Designing a nanobody against a PIN domain nuclease

A helical tryptophan, the first of two in a row, is the most distinctive residue of this site, where helices and loops mix hydrophobic side chains with charged ones. The target is a PIN domain nuclease from a Sphingomonas toxin-antitoxin system.

Target sequence: MKLLIDTHVAIWWALGNEKLSLQGRALIGDPGNDISVSIATLWEIAVKNALQRSEPIGVSVDTAARLMDEAGFDVLAIERRHLLAIERLPLHHRDPFDRMLVAQAAVDGYRLVTHDRALAAYGDHVLLV

Starting nanobody: QVQLVESGGGLVQPGGRLRLSCAASGFDFSLFLMQWYRQSPGTERELVAAIAVRRDLTDYGDSVKGRFTISRDNAKTTVYLEMNSLKPEDTATYYCSAFDGDDTYWGRGTQVTVSS

Modelled complex:
Amino acid sequence: MKLLIDTHVAIWWALGNEKLSLQGRALIGDPGNDISVSIATLWEIAVKNALQRSEPIGVSVDTAARLMDEAGFDVLAIERRHLLAIERLPLHHRDPFDRMLVAQAAVDGYRLVTHDRALAAYGDHVLLV
Amino acid sequence: QVQLVESGGGLVQPGGRLRLSCAASGFDFSLFLMQWYRQSPGTERELVAAIAVRRDLTDYGDSVKGRFTISRDNAKTTVYLEMNSLKPEDTATYYCSAFDGDDTYWGRGTQVTVSS
Repeated sequence: MKLLIDTHVAIWWALGNEKLSLQGRALIGDPGNDISVSIATLWEIAVKNALQRSEPIGVSVDTAARLMDEAGFDVLAIERRHLLAIERLPLHHRDPFDRMLVAQAAVDGYRLVTHDRALAAYGDHVLLV
Repeated sequence: QVQLVESGGGLVQPGGRLRLSCAASGFDFSLFLMQWYRQSPGTERELVAAIAVRRDLTDYGDSVKGRFTISRDNAKTTVYLEMNSLKPEDTATYYCSAFDGDDTYWGRGTQVTVSS
């Protein structure tokens, strides 16, 4: 399967953190699956660090990118087709980073792997882990 | 509860060396990204070094590559920063950080001053 994983899932896997469920570990660890993260995940980290300058979140963009590279994840760029899809996306969820992930997964034929139960409203291509 | 206690800061001459320690307690050390950040007055905190403990993967800020080394002692649940070839630009408060993908915890910081 082609899997697009969200920020939390990607970091938990990269750290070996057991907050990632057994199902999530099985999906990402299966060599038959192609694992991708979106550039939107790195963008989210950058934005959050810029907004919380006195107490940034606990990972830099460069460190996060390095962790994902060492995990062997492909990084998906944002393309015009993804932006067009966002305009038509139902407003089940308002977080622009999550909406980008849903749009990229739908347009490019990925299953979105997420811990966020709110994203299940977008359909069967969302795998809750 | 999570606690991070830095030590080993002080005054040192240019070209000198120091070793910082961060004693961690109250959490499973192996599941975290342990980091050193630093901050000078009037600046933002910047990454110095990071270690993904379980993966044994390290990363460094560009300004300290080749001069600083992050390491850990799992038995003591302690992270170290070996600082060599210190420069006046390295003068800052150095903070230990623990990150698990959701939450970030910070120590109180330890002062490093590099001057003649």

Every structure and binding outcome here is computed, not measured. Numbering runs sequentially along each chain, without an antibody scheme. Mutations are always in the binder, and the residues they contact belong to the target.

1. We change arginine 55 to glycine, aspartate 59 to leucine and phenylalanine 99 to lysine. In CDR2, Arg55 hydrogen-bonds to the target's Trp13 and Ala14 backbone, while Asp59 bonds to Thr63 and lies against Arg66. In CDR3, Phe99 covers Ile11, Gly58 and Val59. Predicted binding suffers badly. No reliable pose emerges, though a charge on that hydrophobic patch is a plausible cost.

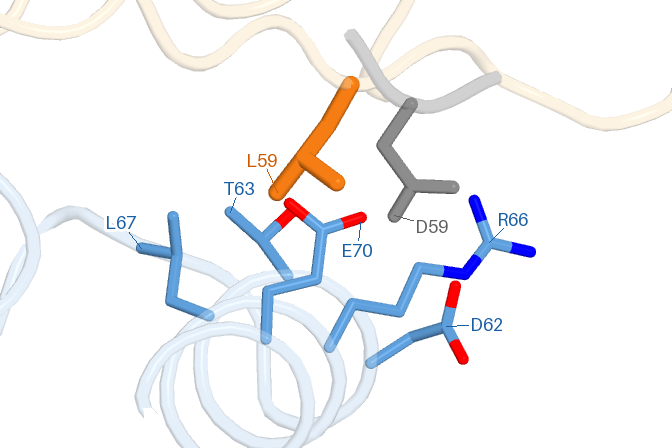
Aspartate 59 to leucine near the target's Thr63 and Arg66, with the old side chain gray, the new one orange and target residues blue. Dashes in these pictures mark polar contacts in a single prediction; the text goes by what most predictions agree on, which may be fewer bonds.

2. Next come arginine 54 to glycine, at a CDR2 residue touching Gly16 and salt-bridging to Glu18, and phenylalanine 99 to tryptophan, over the Ile11 patch. Against the running best, this variant is predicted to bind far more weakly. Trp99 keeps the patch, but Gly54 has no stable partner and the binder's Leu31 loses Asn17, so that edge of the interface may have loosened.

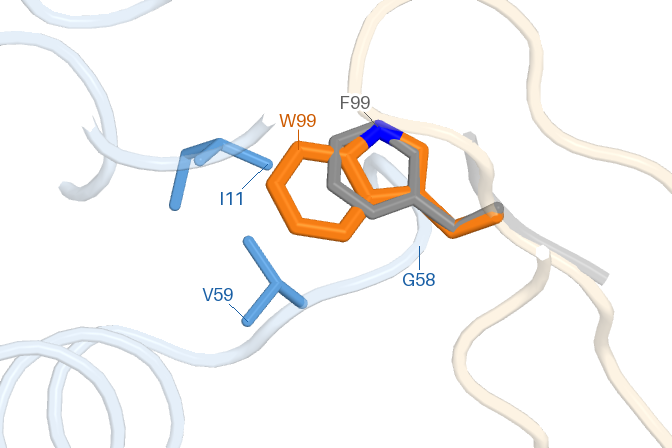
Phenylalanine 99 to tryptophan beside the target's Ile11, Gly58 and Val59.

3. CDR2's Leu57 rests on Leu67 and Glu70, Asp59 bonds to Thr63, and Phe99 covers Ile11. Changing leucine 57 to phenylalanine, aspartate 59 to serine and phenylalanine 99 to histidine weakens predicted binding. Phe57 reaches more of the target helix, but Ser59 only grazes it and His99 loses Ile11; those losses probably outweigh the gain.

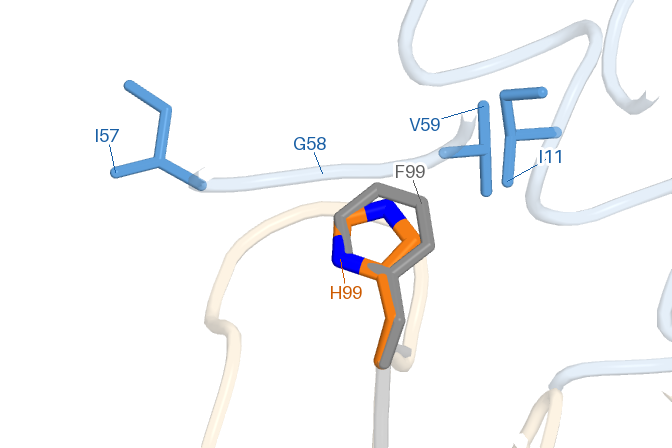
Phenylalanine 99 to histidine near the target's Ile11, Gly58 and Val59.

4. We try arginine 55 to methionine, threonine 58 to glycine and aspartate 103 to tyrosine. Arg55 bonds to the target backbone, Thr58 uses its own backbone to bind Arg66, and Asp103 skims Lys19. The modelled complex is much less tight than the running best. Met55 finds Leu67, but the Arg66 bond goes, Tyr103 finds no partner and the binder's Leu57 loses its packing, suggesting that CDR2 has shifted.

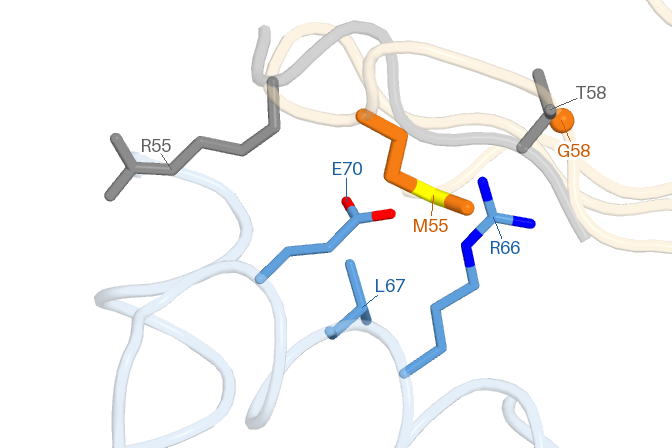
Arginine 55 to methionine and threonine 58 to glycine near the target's Arg66, Leu67 and Glu70, with the old binder laid onto the new pose.

5. The mutations are threonine 58 to glutamine and aspartate 59 to glutamate, both contacting Arg66, and phenylalanine 99 to methionine, over Ile11. Here predicted binding suffers heavily. With no trustworthy pose the cause is unclear, but keeping the charge at 59 does not rescue this combination.

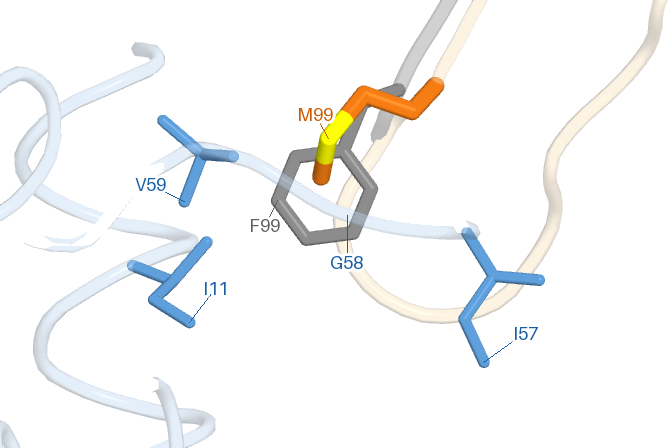
Phenylalanine 99 to methionine near the target's Ile11, Gly58 and Val59.

6. Arginine 55 to lysine and aspartate 59 to serine alter the residues bonded to the Trp13 and Ala14 backbone and to Thr63. Compared with the running best, the variant is expected to bind far more weakly. Lys55 holds nothing steadily and Ser59 hardly meets the helix. Losing both attachments probably unsettles CDR2.

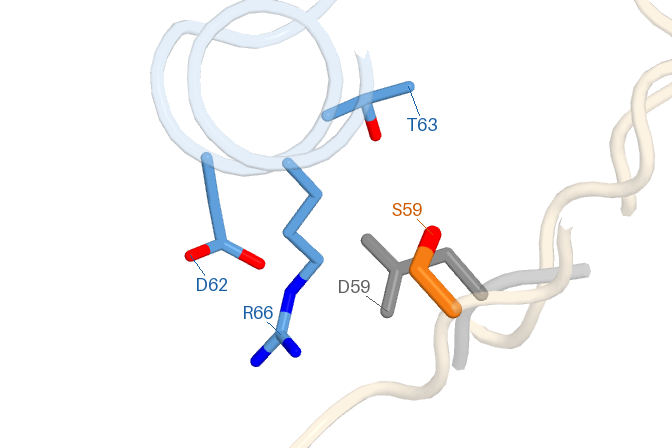
Aspartate 59 to serine beside the target's Asp62, Thr63 and Arg66.

7. CDR1's Leu31 contacts Asn17, Phe99 covers Ile11, and CDR3's Asp102 engages His8, Trp12 and Lys19. Changing leucine 31 to glutamine, phenylalanine 99 to methionine and aspartate 102 to valine greatly weakens predicted binding. No dependable pose results, though valine's inability to form the Lys19 salt bridge may contribute.

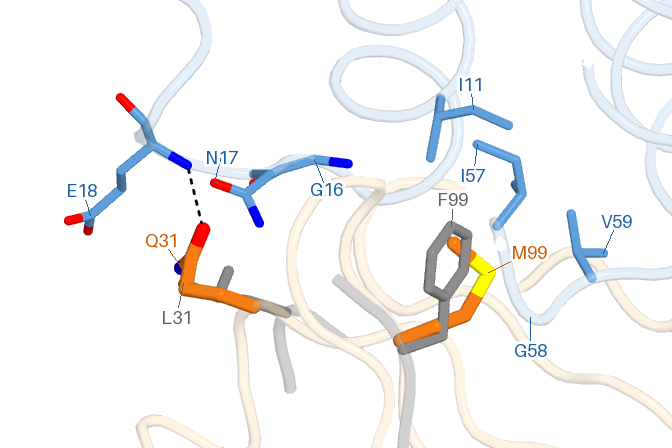
Phenylalanine 99 to methionine and leucine 31 to glutamine near the target's Ile11, Val59 and Asn17.

8. We change leucine 31 to phenylalanine, phenylalanine 32 to histidine and leucine 57 to histidine. The old residues respectively contact Asn17, brush Leu15, and rest on Leu67 and Glu70. The complex is predicted to be less tight than the running best. His57 gains a bond to Glu70 and Phe31 lies against Gly16 and Asn17, but backbone bonds from 31 to Asn17 and from 100 to Trp12 vanish, perhaps costing more.

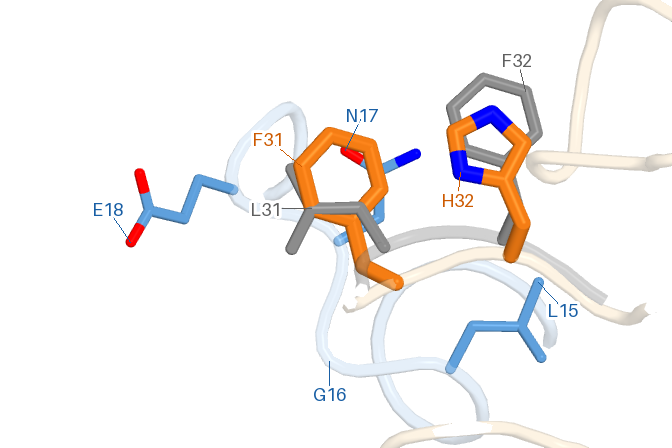
Leucine 31 to phenylalanine and phenylalanine 32 to histidine beside the target's Leu15, Gly16 and Asn17.

9. In CDR3 we change phenylalanine 99 to tryptophan, glycine 101 to isoleucine and threonine 104 to asparagine. Phe99 covers Ile11, Gly101 bonds through its backbone to His8, and Thr104 bonds to the Gly58 backbone. With these mutations, predicted binding improves, and all three carry forward. Trp99 keeps the patch, Asn104 bonds to the Pro56 backbone, and Ile101 lies against Thr7, His8, Ile11 and Trp12. Burying that surface is a likely gain, although no mutation is isolated.

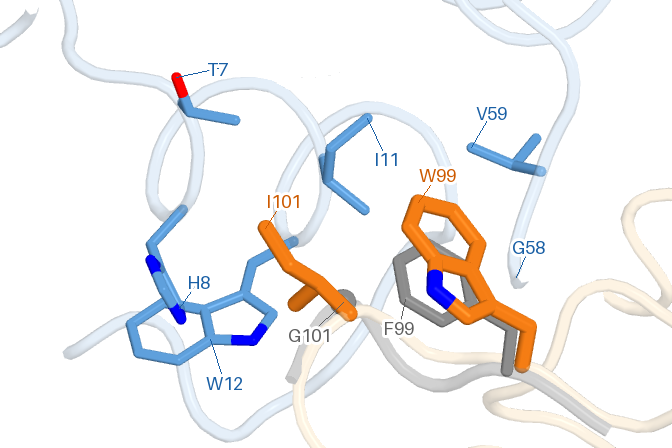
Phenylalanine 99 to tryptophan and glycine 101 to isoleucine beside the target's His8, Ile11, Trp12 and Val59.

10. Next are phenylalanine 32 to glycine, arginine 54 to lysine and aspartate 102 to histidine. Phe32 brushes Leu15, Arg54 now bonds to the Gly16 backbone, and Asp102 holds His8 and Lys19. Against the new running best, the variant is computed to bind much more weakly. The pose is uncertain, but losing the acid beside Lys19 is again a suspect.

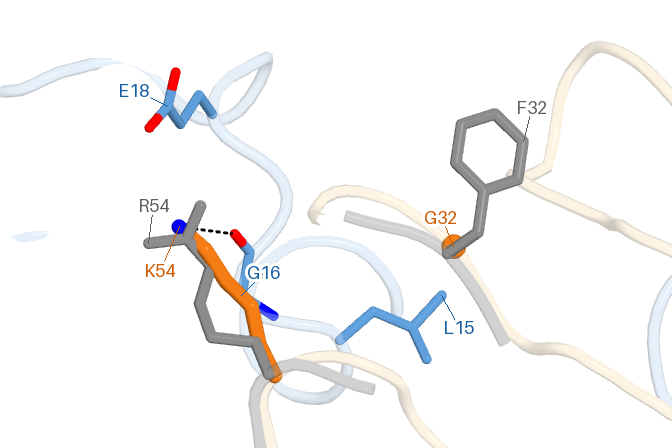
Arginine 54 to lysine and phenylalanine 32 to glycine near the target's Leu15, Gly16 and Glu18.

11. Val53 has no stable contact, while Arg55 bonds to the Trp13 and Ala14 backbone and touches Leu15. Changing valine 53 to asparagine and arginine 55 to valine strengthens predicted binding, and both are kept. Asn53 stays free, Val55 nestles against Ala14, Glu70 and Ala71, and the binder's Arg54 takes over the Trp13 bond. A compact, branched side chain may fit between these alanines better than the glycine, methionine or lysine tried earlier.

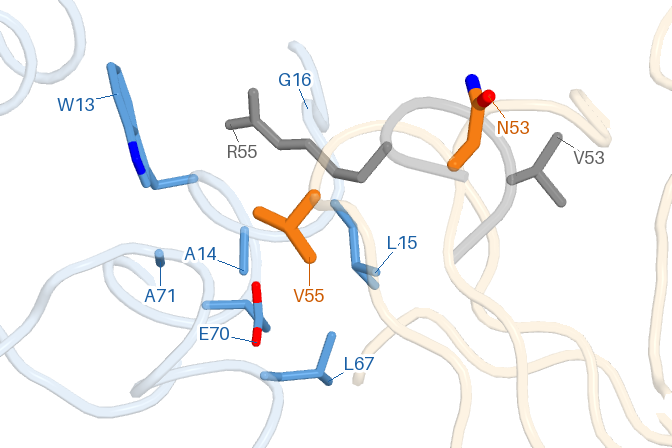
Arginine 55 to valine and valine 53 to asparagine near the target's Ala14, Glu70 and Ala71.

12. We try leucine 33 to isoleucine, alanine 50 to serine and aspartate 100 to leucine. Leu33 lightly touches the area around Leu15 and Val59, Ala50 skims Thr63, and Asp100 bonds to Asn17. The modelled complex is far less tight than the running best. Ile33 packs against Leu15 and Val59, but Ser50 has no partner and Leu100 touches Asn17 without bonding, probably a poor match for that polar residue.

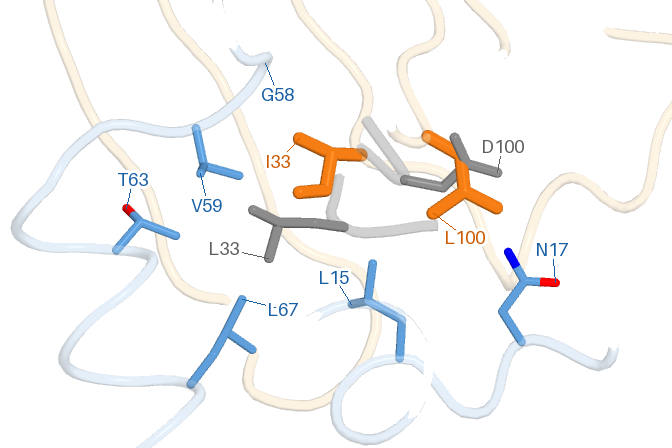
Leucine 33 to isoleucine and aspartate 100 to leucine near the target's Leu15, Asn17 and Val59.

13. The mutations are alanine 52 to proline, aspartate 102 to glutamate and asparagine 104 to glutamine. Ala52 grazes Leu15 and Leu67, Asp102 holds His8, Trp12 and Lys19, and Asn104 bonds to Pro56. Predicted binding suffers greatly. Pro52 meets Leu67, Gln104 keeps its bond, and Glu102 retains the salt bridge but loses its hydrogen bonds. The binder's Val55 also leaves both alanines, perhaps because proline reshapes CDR2.

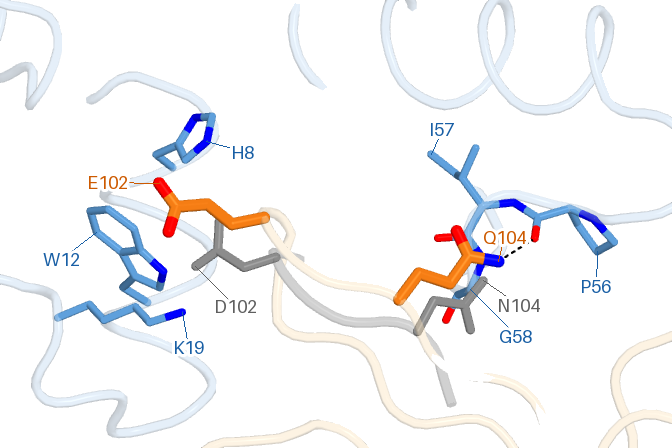
Aspartate 102 to glutamate and asparagine 104 to glutamine near the target's His8, Trp12, Lys19 and Pro56.

14. We change aspartate 28 to alanine, leucine 31 to glycine and arginine 54 to glycine. Asp28 has no stable contact, Leu31 touches Gly16, and Arg54 lies along Trp13 through Gly16. Set against the running best, the variant is predicted to bind more tightly, and all three are retained. Ala28 stays free, Gly31 bonds through its backbone to Asn17, and Gly54 and Val55 pair with the backbones of Leu15 and Ala14. Smaller side chains probably let the main chains approach. Gly54 also appears in the much weaker variant 2, so its value seems to depend on its neighbors.

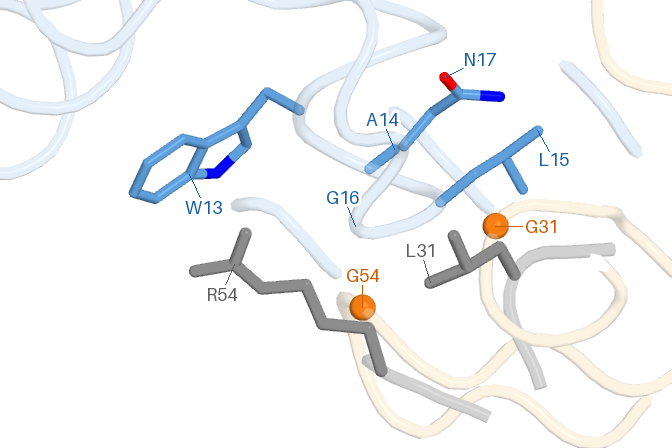
Arginine 54 to glycine and leucine 31 to glycine beside the target's Trp13 through Asn17.

15. Leu33 rests on Leu15 and Val59, Ala52 grazes Leu15 and Leu67, and Asp59 holds Thr63 and Arg66. Changing leucine 33 to tyrosine, alanine 52 to phenylalanine and aspartate 59 to serine sharply weakens predicted binding. Phe52 packs widely, but Tyr33 loses Leu15, Ser59 gives up the bonds to Thr63 and Arg66, and the binder's Gly54 and Gln35 lose their bonds to the target backbone. The rings may wedge the partners apart.

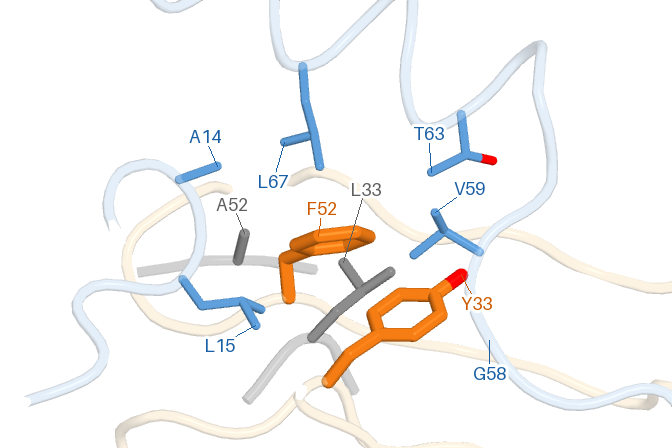
Leucine 33 to tyrosine and alanine 52 to phenylalanine near the target's Leu15, Val59 and Leu67.

16. We try alanine 52 to isoleucine, beside Leu15 and Leu67, and isoleucine 101 to threonine, against Thr7, His8 and Ile11. The complex is expected to be much less tight than the running best. Ile52 contacts both leucines, yet the backbone bonds of Gly54 and Val55 disappear, and Thr101 touches only His8. Crowding at 52 and reduced burial at 101 could both contribute.

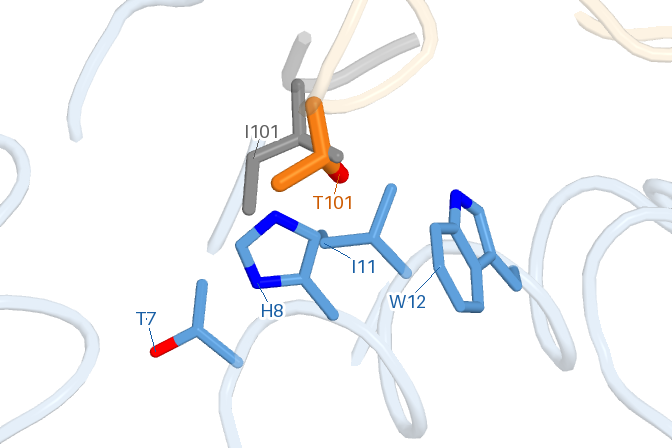
Isoleucine 101 to threonine beside the target's Thr7, His8, Ile11 and Trp12.

17. Serine 30 to asparagine alters a residue that skims Leu15, and isoleucine 101 to phenylalanine one that covers Thr7, His8 and Ile11. Predicted binding is essentially unaffected, so the running best stands. Asn30 remains marginal, while Phe101 keeps the old contacts and reaches the target's Glu44 and Lys48. The site apparently accommodates a ring without rewarding it.

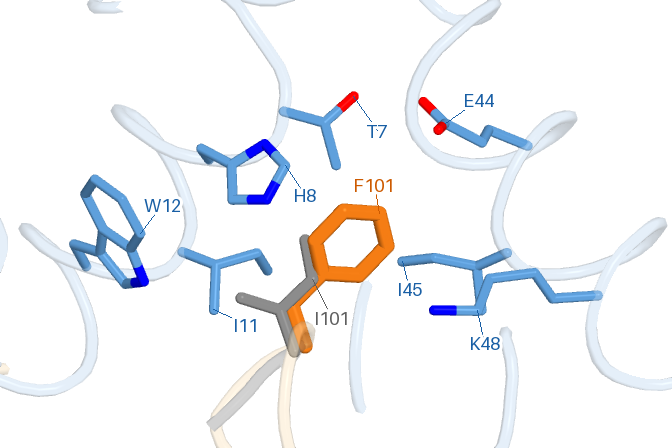
Isoleucine 101 to phenylalanine near the target's His8, Ile11, Glu44 and Lys48.

The overall best is variant 14, which includes the mutations of variants 9 and 11. Its modelled interface is confident, and its predicted binding is far stronger than the starting design's.

Final nanobody: QVQLVESGGGLVQPGGRLRLSCAASGFAFSGFLMQWYRQSPGTERELVAAIANGVDLTDYGDSVKGRFTISRDNAKTTVYLEMNSLKPEDTATYYCSAWDIDDNYWGRGTQVTVSS

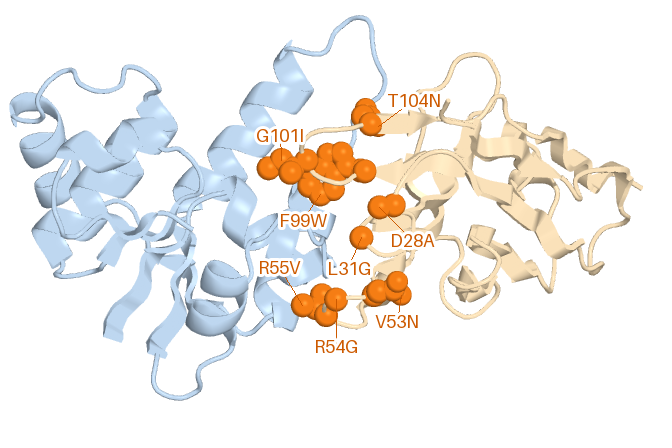
The final complex, with the target pale blue, the binder pale orange and side chains that differ from the start as orange spheres.

For this target, the predictions favor a hydrophobic core: tryptophan at binder position 99 over Ile11, Leu15, Gly58 and Val59, isoleucine or phenylalanine at 101 against Thr7, His8 and Ile11, and leucines at 33 and 57. Along the target's Ala14 to Asn17 they favor close backbone contact, with glycines at 31 and 54 and valine at 55. Around these, they favor aspartates at 100 and 102 facing Asn17, His8 and Lys19, aspartate at 59 facing Thr63 and Arg66, and amides at 35 and 104 bonding to the backbone of Gly58 and Pro56.

The predictions disfavor enlarging Ala52, replacing those aspartates, and putting lysine, histidine or methionine at 99. Because the mutations always come in groups, each of these preferences is an inference.